Reshaping a minibinder for a Pseudomonas LprI family protein

The target is a lysozyme inhibitor LprI family protein from Pseudomonas aeruginosa, or possibly one domain of it: MISMQLRAAVSGLLLALLAGQTVAASFDCSKASSFPETEICRDGYLSGLDEWLARSYKAALEVNPGQSDAVRQSQREWLATRNACTDQQCLDSTIGARIQALDQYVTAEKGKAASALAHAQLNKHQEAEAIRQRQTAERLATEEAARQAQIENQRQLAIICCR

The starting binder has 88 residues: QSPIAEFLDIFEEYGNNPRELREAVRRLFKRLGLDDYADFDLDDVDADFDADGDDDDDGDGASRFKYHRYYLRAFSRAQERKEAAAAA

Predicted starting complex, target first:
């Protein structure tokens, strides 16, 4: 039976593709039974691709935890595509394309996070500058009021002088 | 740590720098004793990939991904040949 149906409730796992140490790549090779599973386990290159996929998938789950369920669902749908492969070239192309898609998603999500951080930092800077400008305006208004009070005082002194 | 995992660590560390990636792969092949089992001289690989002029980092990684797959295939073949020679 295909071990890729493991819904690991085990944290950090993985889902249909990950289920333990040897199968941290995606499944336990001692239990491989389908052509895709046996071929991935037999061939060192396909094993390496599968391990690479597992790393890309883990990164995709971690980059935006709020979307991790969607990433898991997308992986299940992709797995059905991989399981339809009947030769090595199909496995190579299918696994390769999925790695690329997951890596592109991770890159895009990191870009969004960096942009959000930059906007938050800019907003904090702008708020601090607005506070400083308000304090300067208050200081200048106080100085102007003092200057006007001095002018009025001088006017009163001139009146007293001439009574 | 398995040899494949060490190799994939190199992709993660140097993946956006083709020259540094090639150097790291060459060092790993030498350290693991794989030079005698490689299909080709790793020092000559860059002519095939760097000549494409795909140094642009646009984030989609299409050319970089083909480059990494090439190295992974070469590594896997060298490992198989070394293991076969040790069993003989």
């Amino acid at each position: 039976m295909i071990s890729m149906q493991l819904r690991a409730a085990v944290s950090g796992l993985l889902l249909a593709l990950l289920a333990g140490q040897t199968v941290a790549a995606s499944f336990d090779c001692s239990k491989a039974s389908s052509f895709p599973e046996t071929e991935i386990c037999r061939d060192g290159y396909l094993s390496g691709l599968d391990e690479w996929l597992a790393r890309s998938y883990k990164a995709a789950l971690e980059v935006n935890p709020g979307q991790s369920d969607a990433v898991r669902q997308s992986q299940r749908e992709w797995l059905a595509t991989r399981n339809a492969c009947t030769d090595q070239q199909c496995l190579d192309s299918t696994i390769g394309a999925r790695i690329q898609a997951l890596d592109q998603y991770v890159t895009a999500e990191k870009g969004k996070a960096a942009s959000a951080l930059a906007h938050a930092q800019l907003n904090k800077h702008q708020e601090a500058e607005a506070i400083r400008q308000r304090q300067t305006a208050e200081r200048l208004a106080t100085e102007e009021a003092a200057r006007q009070a001095q002018i009025e005082n001088q006017r009163q002194l001139a009146i007293i002088c001439c009574r | 740590q398995s040899p494949i995992a060490e190799f994939l660590d190199i992709f993660e560390e140097y993946g956006n720098n083709p020259r540094e990636l090639r150097e790291a792969v060459r060092r790993l092949f030498k350290r693991l004793g794989l030079d005698d089992y490689a299909d080709f001289d790793l020092d000559d690989v860059d002519a095939d990939f760097d000549a494409d002029g795909d140094d642009d980092d646009d984030g989609d990684g299409a050319s970089r991904f083909k480059y990494h797959r090439y190295y992974l295939r070469a590594f896997s073949r060298a490992q198989e040949r070394k293991e076969a020679a040790a069993a003989a």

The site is mostly helical. There the target presents the aromatic rings of Y45 and W52, aliphatic L49 and I99, and glycines G44, G48 and G96, along with acidic D43, E51 and D92, basic R55 and polar Q100. The binder meets it mainly with helices 1 and 4.

All structures and outcomes here are computer predictions, not measurements. Each step makes several changes to the parent, meaning the best design so far, and is judged against it.

We begin with L8R and E80K. The binder's L8, in helix 1, rests against the target's E51, W52 and R55, while E80, in helix 4, sits near the target's similarly charged D43. Under these changes, predicted binding is far worse. The model cannot place the binder reliably, so there are no new contacts to read. Arginine at 8 probably puts positive charge beside R55 where a hydrophobic side chain fitted, though its effect cannot be separated from that of E80K.

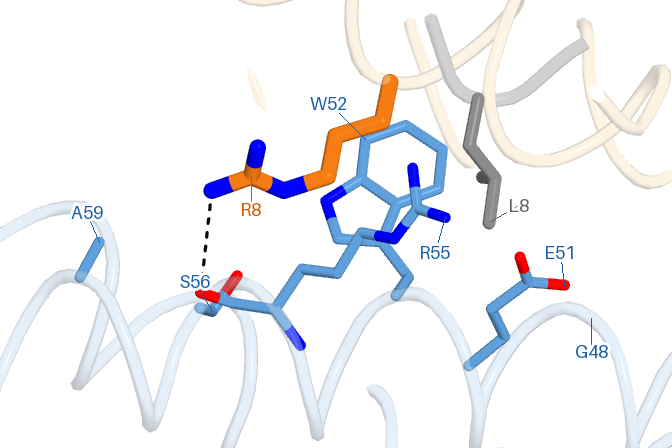
L8R near the target's E51, W52 and R55, with the old side chain gray, the new one orange and target residues blue. Dashes in these pictures mark polar contacts in a single prediction; the discussion ignores those that don't recur across predictions.

Next come E12A, G59E and D60A. The binder's E12 forms a salt bridge with the target's R55. In a binder loop, D60 leans on the target's Q104 and G59 makes no lasting contact. Carrying these changes, the modelled complex appears about as stable as the parent's. None of the new residues engages the target. The E12 bridge looks dispensable, perhaps because the binder's D9 also pairs with R55.

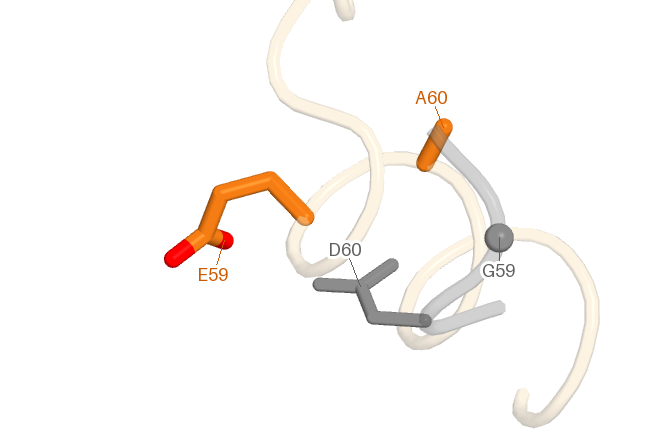
D60A and G59E, with the old binder overlaid on the new pose and no target residue near enough to draw.

R69K and S76A both fall in helix 4. The binder's R69 lies against the target's W52 and pairs with D92, and S76 touches the target's Y45. Put simply, the binder is predicted to stick more tightly, and this design becomes the parent. K69 keeps the old contacts and adds Y45, A76 reaches the target's G44 as well as Y45, and the binder's R77 gains a salt bridge to the target's D43. Alanine favors helices and may nestle better than serine against this patch, but either change could be responsible.

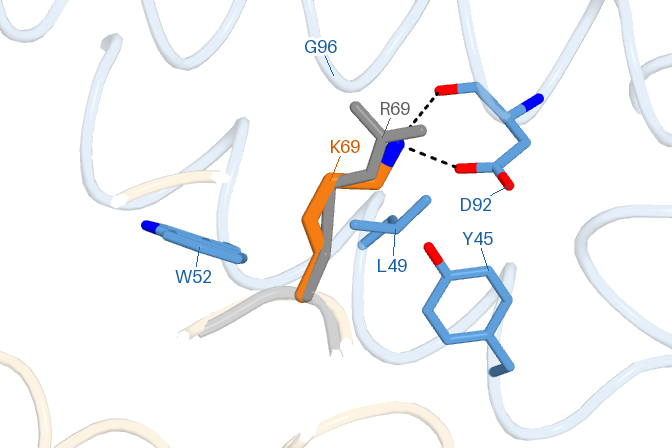
R69K among the target's Y45, L49, W52 and D92, with the old binder overlaid on the new pose.

The following step combines I4T, F7L and K66Q. In this parent, the binder's I4 only grazes the target's G48 and E51, and F7 and K66 have no stable contact. In the variant, the binder's predicted hold is stronger, so all three changes are carried forward. T4 grazes the same residues, while L7 and Q66 stay clear of the target. The contacts do not explain the gain.

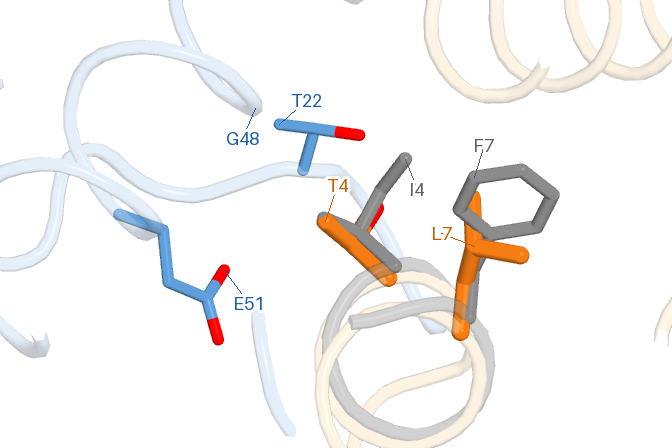
I4T and F7L, shown with the target's T22, G48 and E51.

F40K, A47D and A74L alter a binder loop, helix 3 and helix 4, at positions that do not engage the target. The set is classed as neutral for predicted affinity, and the parent stays. The new residues make no contact either. The binder's S2 and T4 pick up contacts with the target's E51, with no evident benefit.

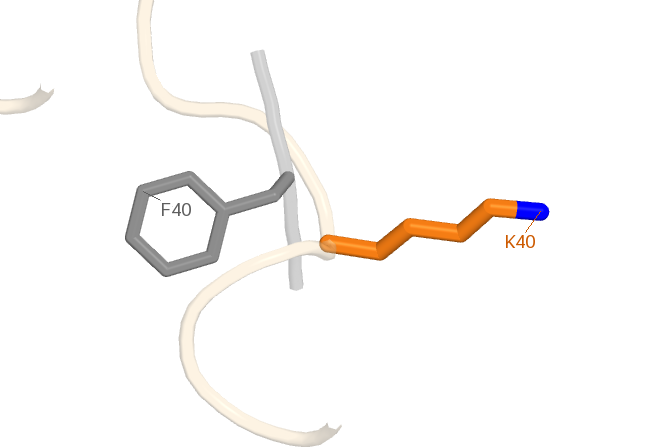
F40K, with the old binder overlaid on the new pose and no target residue within drawing range.

R27A and D50E sit in the binder's helices 2 and 3, where neither old residue holds on to the target. Under this pair, computed binding is essentially unaffected. Both replacements remain out of contact, which probably explains why even removing a charge matters so little.

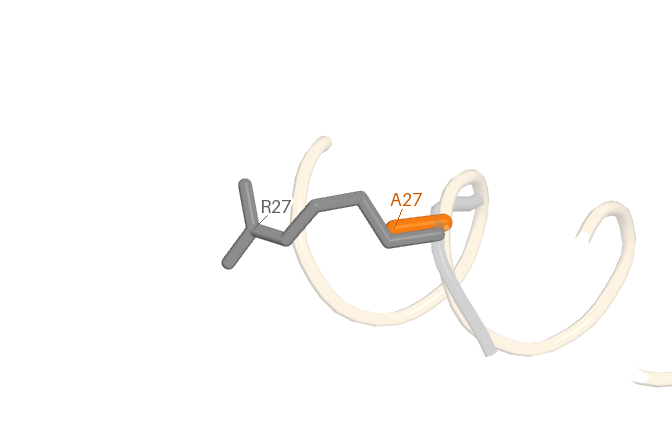
R27A, with no target residue close enough to show.

Then come P3S and H68M. The binder's P3 is free of the target, whereas H68 lies against the target's W52. With these changes, the modelled complex looks about as stable as before. M68 also rests on W52, suggesting that a flexible, nonpolar chain can cover this part of the ring about as well as histidine.

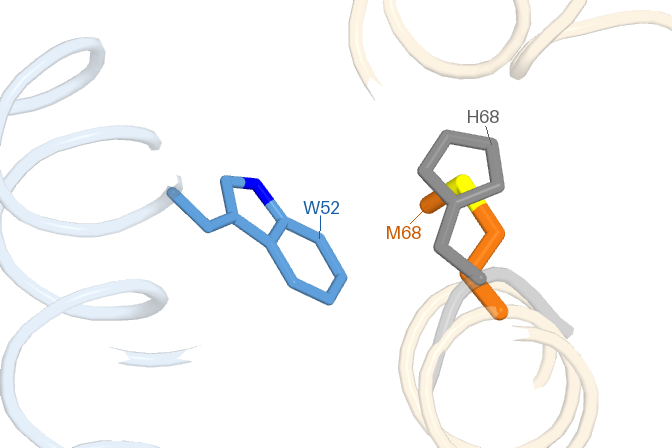
H68M beside the target's W52.

D9E, E12L and F65P involve both contacting helices. The binder's D9 and E12 pair with the target's R55, and F65 spreads across the target's W52, G96, I99 and Q100. This binder is predicted to stick less tightly. E9 keeps its bridge, but L12 and P65 lose contact. The binder shifts, its K69 reaching the target's L49 and its A5 losing a backbone hydrogen bond to R55. Since E12 was expendable earlier, F65P is the likelier cause: proline removes a broad aromatic surface and can distort a helix.

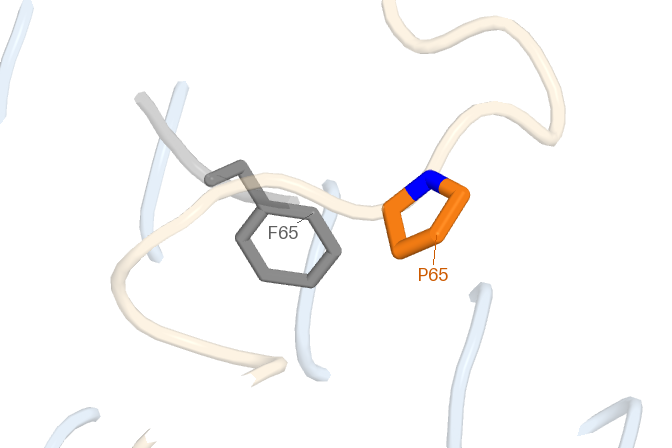
F65P, with the old binder overlaid on the new pose and no target residue near enough to appear.

D9V and A76I introduce branched hydrophobic side chains. The binder's D9 bridges to the target's R55, and A76 sits against the target's G44 and Y45. In this variant, the modelled hold is about unchanged. V9 merely brushes R55 and the binder's A5 loses its hydrogen bond, while its S2 and T4 gain contacts with the target's E51. I76 covers the same patch as alanine. The D9 bridge thus seems optional too, and position 76 has some spare room.

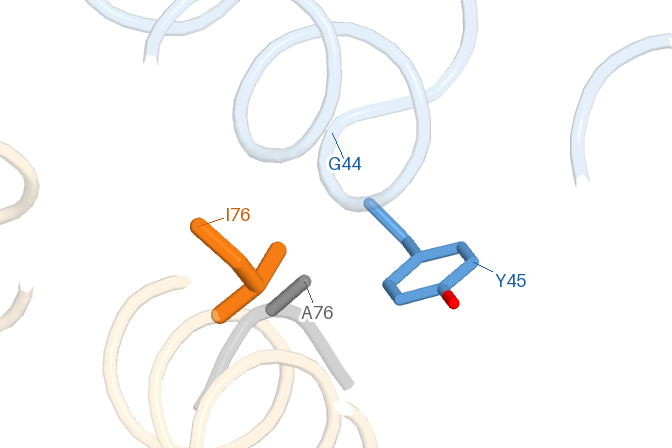
A76I against the target's G44 and Y45.

Next are F65Y and Q79R, in helix 4. The binder's F65 covers the target's W52, G96, I99 and Q100, and Q79 has no lasting partner. Their predicted effect on affinity counts as neutral. Y65 preserves the packing and adds a hydrogen bond to the backbone of G96, the binder's T4 meets the target's E51, and R79 stays unengaged. The ring is probably what matters at 65, with the new bond perhaps only repaying the cost of taking a hydroxyl out of water.

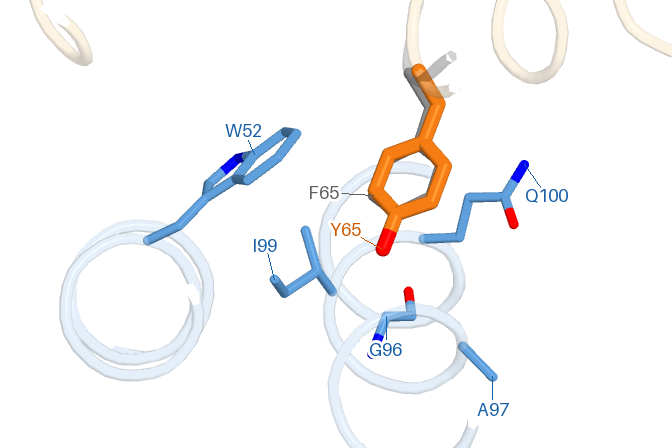
F65Y with the target's W52, G96, I99 and Q100.

K69Q, L72R and E83N are in the same helix. The binder's K69 touches the target's Y45 and pairs with D92, L72 nestles among the target's Y45, G48, L49 and W52, and E83 makes no contact. Under these changes, binding is predicted to be far worse. The binder docks differently: Q69 only skims Y45, while R72 lies along Y45, hydrogen bonds to it and bridges to D92. Those polar contacts apparently cannot replace leucine's fit in a hydrophobic hollow, although losing the charge at 69 may contribute.

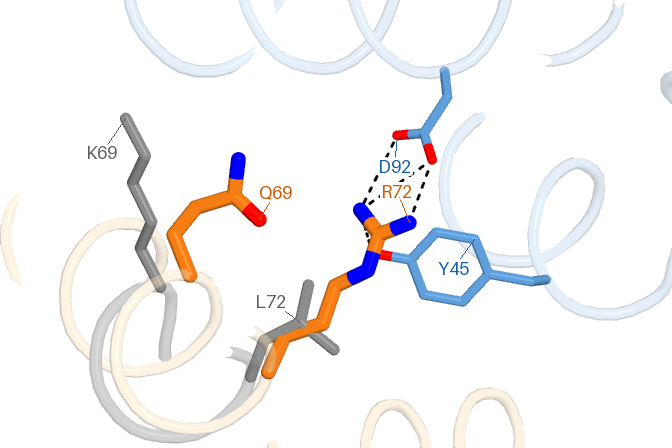
L72R and K69Q near the target's Y45 and D92, with the old binder overlaid on the new pose.

Another step brings S2E, L8A and A76V. The binder's S2 grazes the target's E51, L8 contacts the target's E51, W52 and R55, and A76 meets its G44 and Y45. Carrying these, the modelled complex appears much less stable than the parent's. E2 makes no contact, A8 reaches only R55, and V76 keeps both neighbors. Because the larger isoleucine was tolerated at 76, suspicion falls on alanine at 8 being too short to cover W52. E2 might also be repelled by E51.

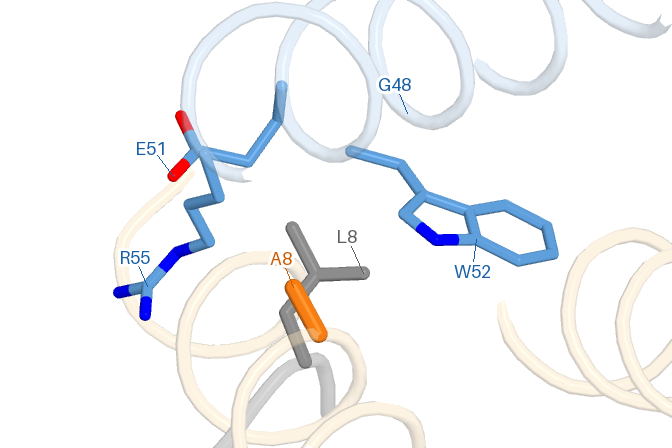
L8A facing the target's G48, E51, W52 and R55.

Now consider F11A, E12L and A76G. The binder's F11 rests on the target's W52, E12 pairs with its R55, and A76 lies on its G44 and Y45. In short, the binder is expected to stick far less tightly. A11 loses W52, L12 hardly reaches R55, and G76 keeps just a faint touch on Y45. Stripping packing from both aromatic residues is a plausible cause, and glycine may also loosen helix 4, but the blame cannot be divided.

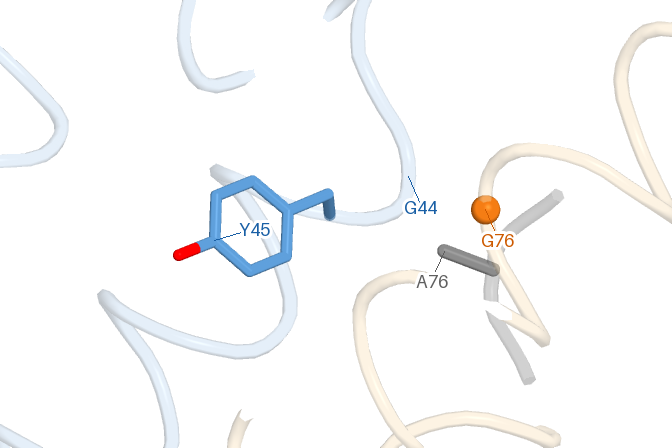
A76G next to the target's G44 and Y45.

A51D and R77E each add an acid. The binder's A51, in helix 3, is out of contact, and R77 forms a salt bridge with the target's D43. In this variant, the predicted hold is much the same. Neither new residue engages the target. That bridge seems to contribute little, perhaps because it lies at the rim, where water can satisfy both charges.

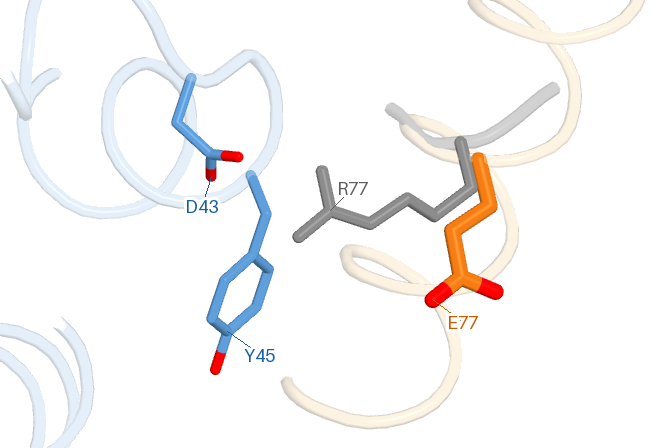
R77E near the target's D43 and Y45.

L72E and R73K change adjacent residues. The binder's L72 fills the space among the target's Y45, G48, L49 and W52. Its R73 lies along Y45, hydrogen bonds to it and pairs with the target's D92. This pair rates as strongly reducing predicted affinity. No dependable docking emerges. Burying a carboxylate in leucine's place is likely costly, though lysine may also fail to reproduce arginine's contacts.

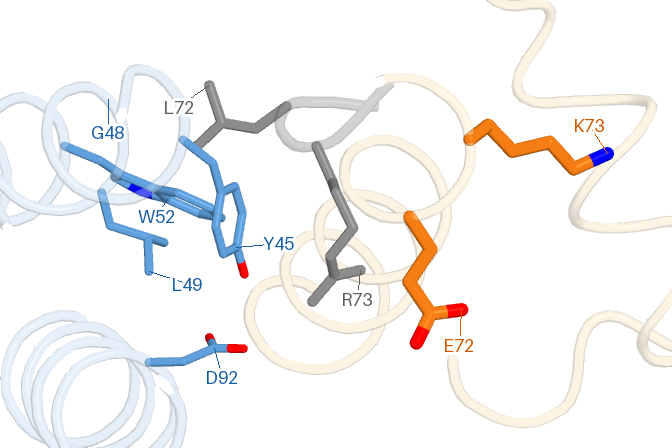
L72E and R73K, overlaid on the earlier design's pose, with the target's Y45, G48, L49, W52 and D92.

L8V, D9S and E12Y rework helix 1, where the binder's L8 touches the target's E51, W52 and R55, and D9 and E12 both pair with R55. Under these changes, modelled binding is about the same. V8 retains W52 and R55, and S9 hydrogen bonds to R55. Y12 lies against the target's W52, R55 and D103, with hydrogen bonds to W52, S56 and D103. The binder's A5 loses its backbone bond, while its S2 and T4 gain contacts around the target's E51. Valine may be hydrophobic enough at 8, or tyrosine may be making up for losses.

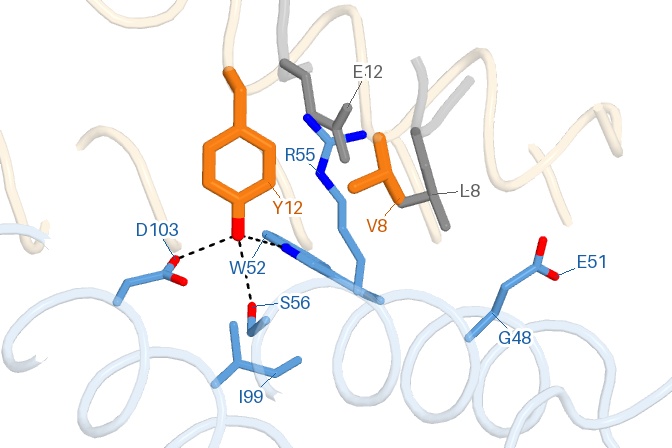
E12Y and L8V with the target's W52, R55, S56 and D103.

With E12K and L72S, the residues replaced are the binder's E12, paired with the target's R55, and L72, seated among the target's Y45, G48, L49 and W52. The resulting complex is predicted to be far less stable. K12 makes no contact, S72 scarcely reaches Y45 and W52, and the binder shifts, its A76 leaving the target's G44. Serine probably leaves the hollow unfilled, and lysine near R55 may add repulsion.

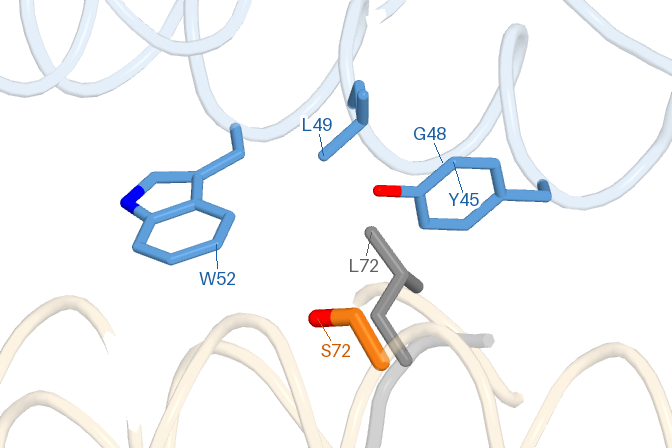
L72S among the target's Y45, G48, L49 and W52.

L8K, L72Y and A76W enlarge side chains that face the target. The binder's L8 meets the target's E51, W52 and R55, L72 its Y45, G48, L49 and W52, and A76 its G44 and Y45. Put simply, this binder is predicted to stick much less tightly. Y72 and W76 keep the same neighbors, but K8 loses W52 and sits against the like-charged R55. The binder shifts, and its A5, D9 and E12 all lose their bonds to R55. Repulsion could be responsible, or the bulky rings could be levering the binder out of position.

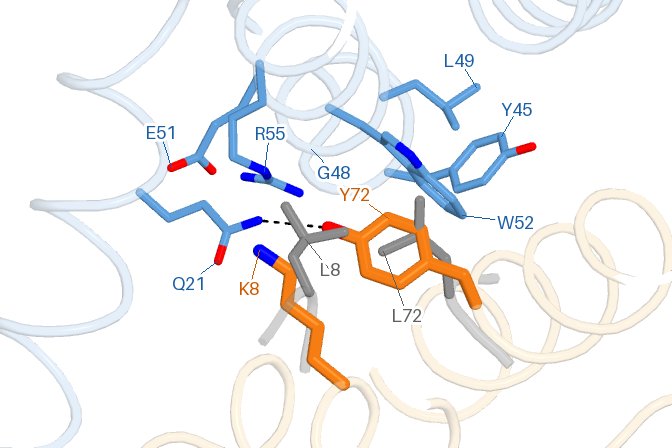
L72Y and L8K with the target's Y45, G48, L49, E51, W52 and R55.

The best design overall carries I4T, F7L, K66Q, R69K and S76A. It is predicted to bind better than the start, with a confidently modelled interface: QSPTAELLDIFEEYGNNPRELREAVRRLFKRLGLDDYADFDLDDVDADFDADGDDDDDGDGASRFQYHKYYLRAFARAQERKEAAAAA

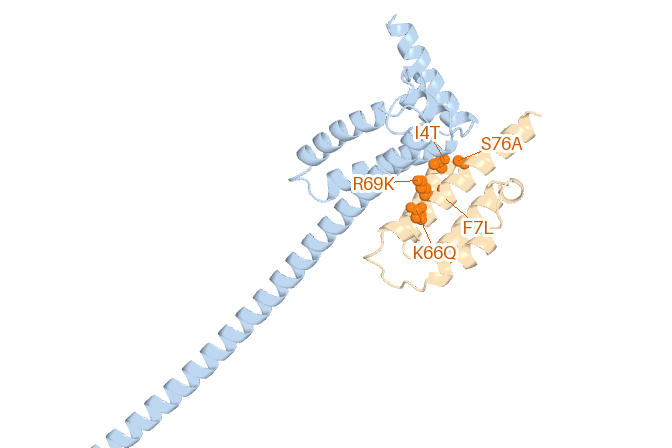
The whole final complex, with the target pale blue, the binder pale orange and side chains that differ from the start as orange spheres.

Since no change was tried alone, what this target wants has to be inferred from patterns. The predictions favor hydrophobic coverage of the target's W52 and Y45. On the binder, that means leucine at 72 and a medium aliphatic side chain at 8, supported by phenylalanine at 11, phenylalanine or tyrosine at 65, and histidine or methionine at 68. Alanine suits 76, where isoleucine is also tolerated.

The favored design keeps the binder's K69 and R73 positive, facing the target's D92. The salt bridges from binder positions 9, 12 and 77 look more negotiable, and contacts added there or elsewhere need not bring a gain. The predictions argue against positive charge or alanine at 8, charged, small polar or bulky residues at 72, alanine at 11, proline at 65, and glycine or tryptophan at 76.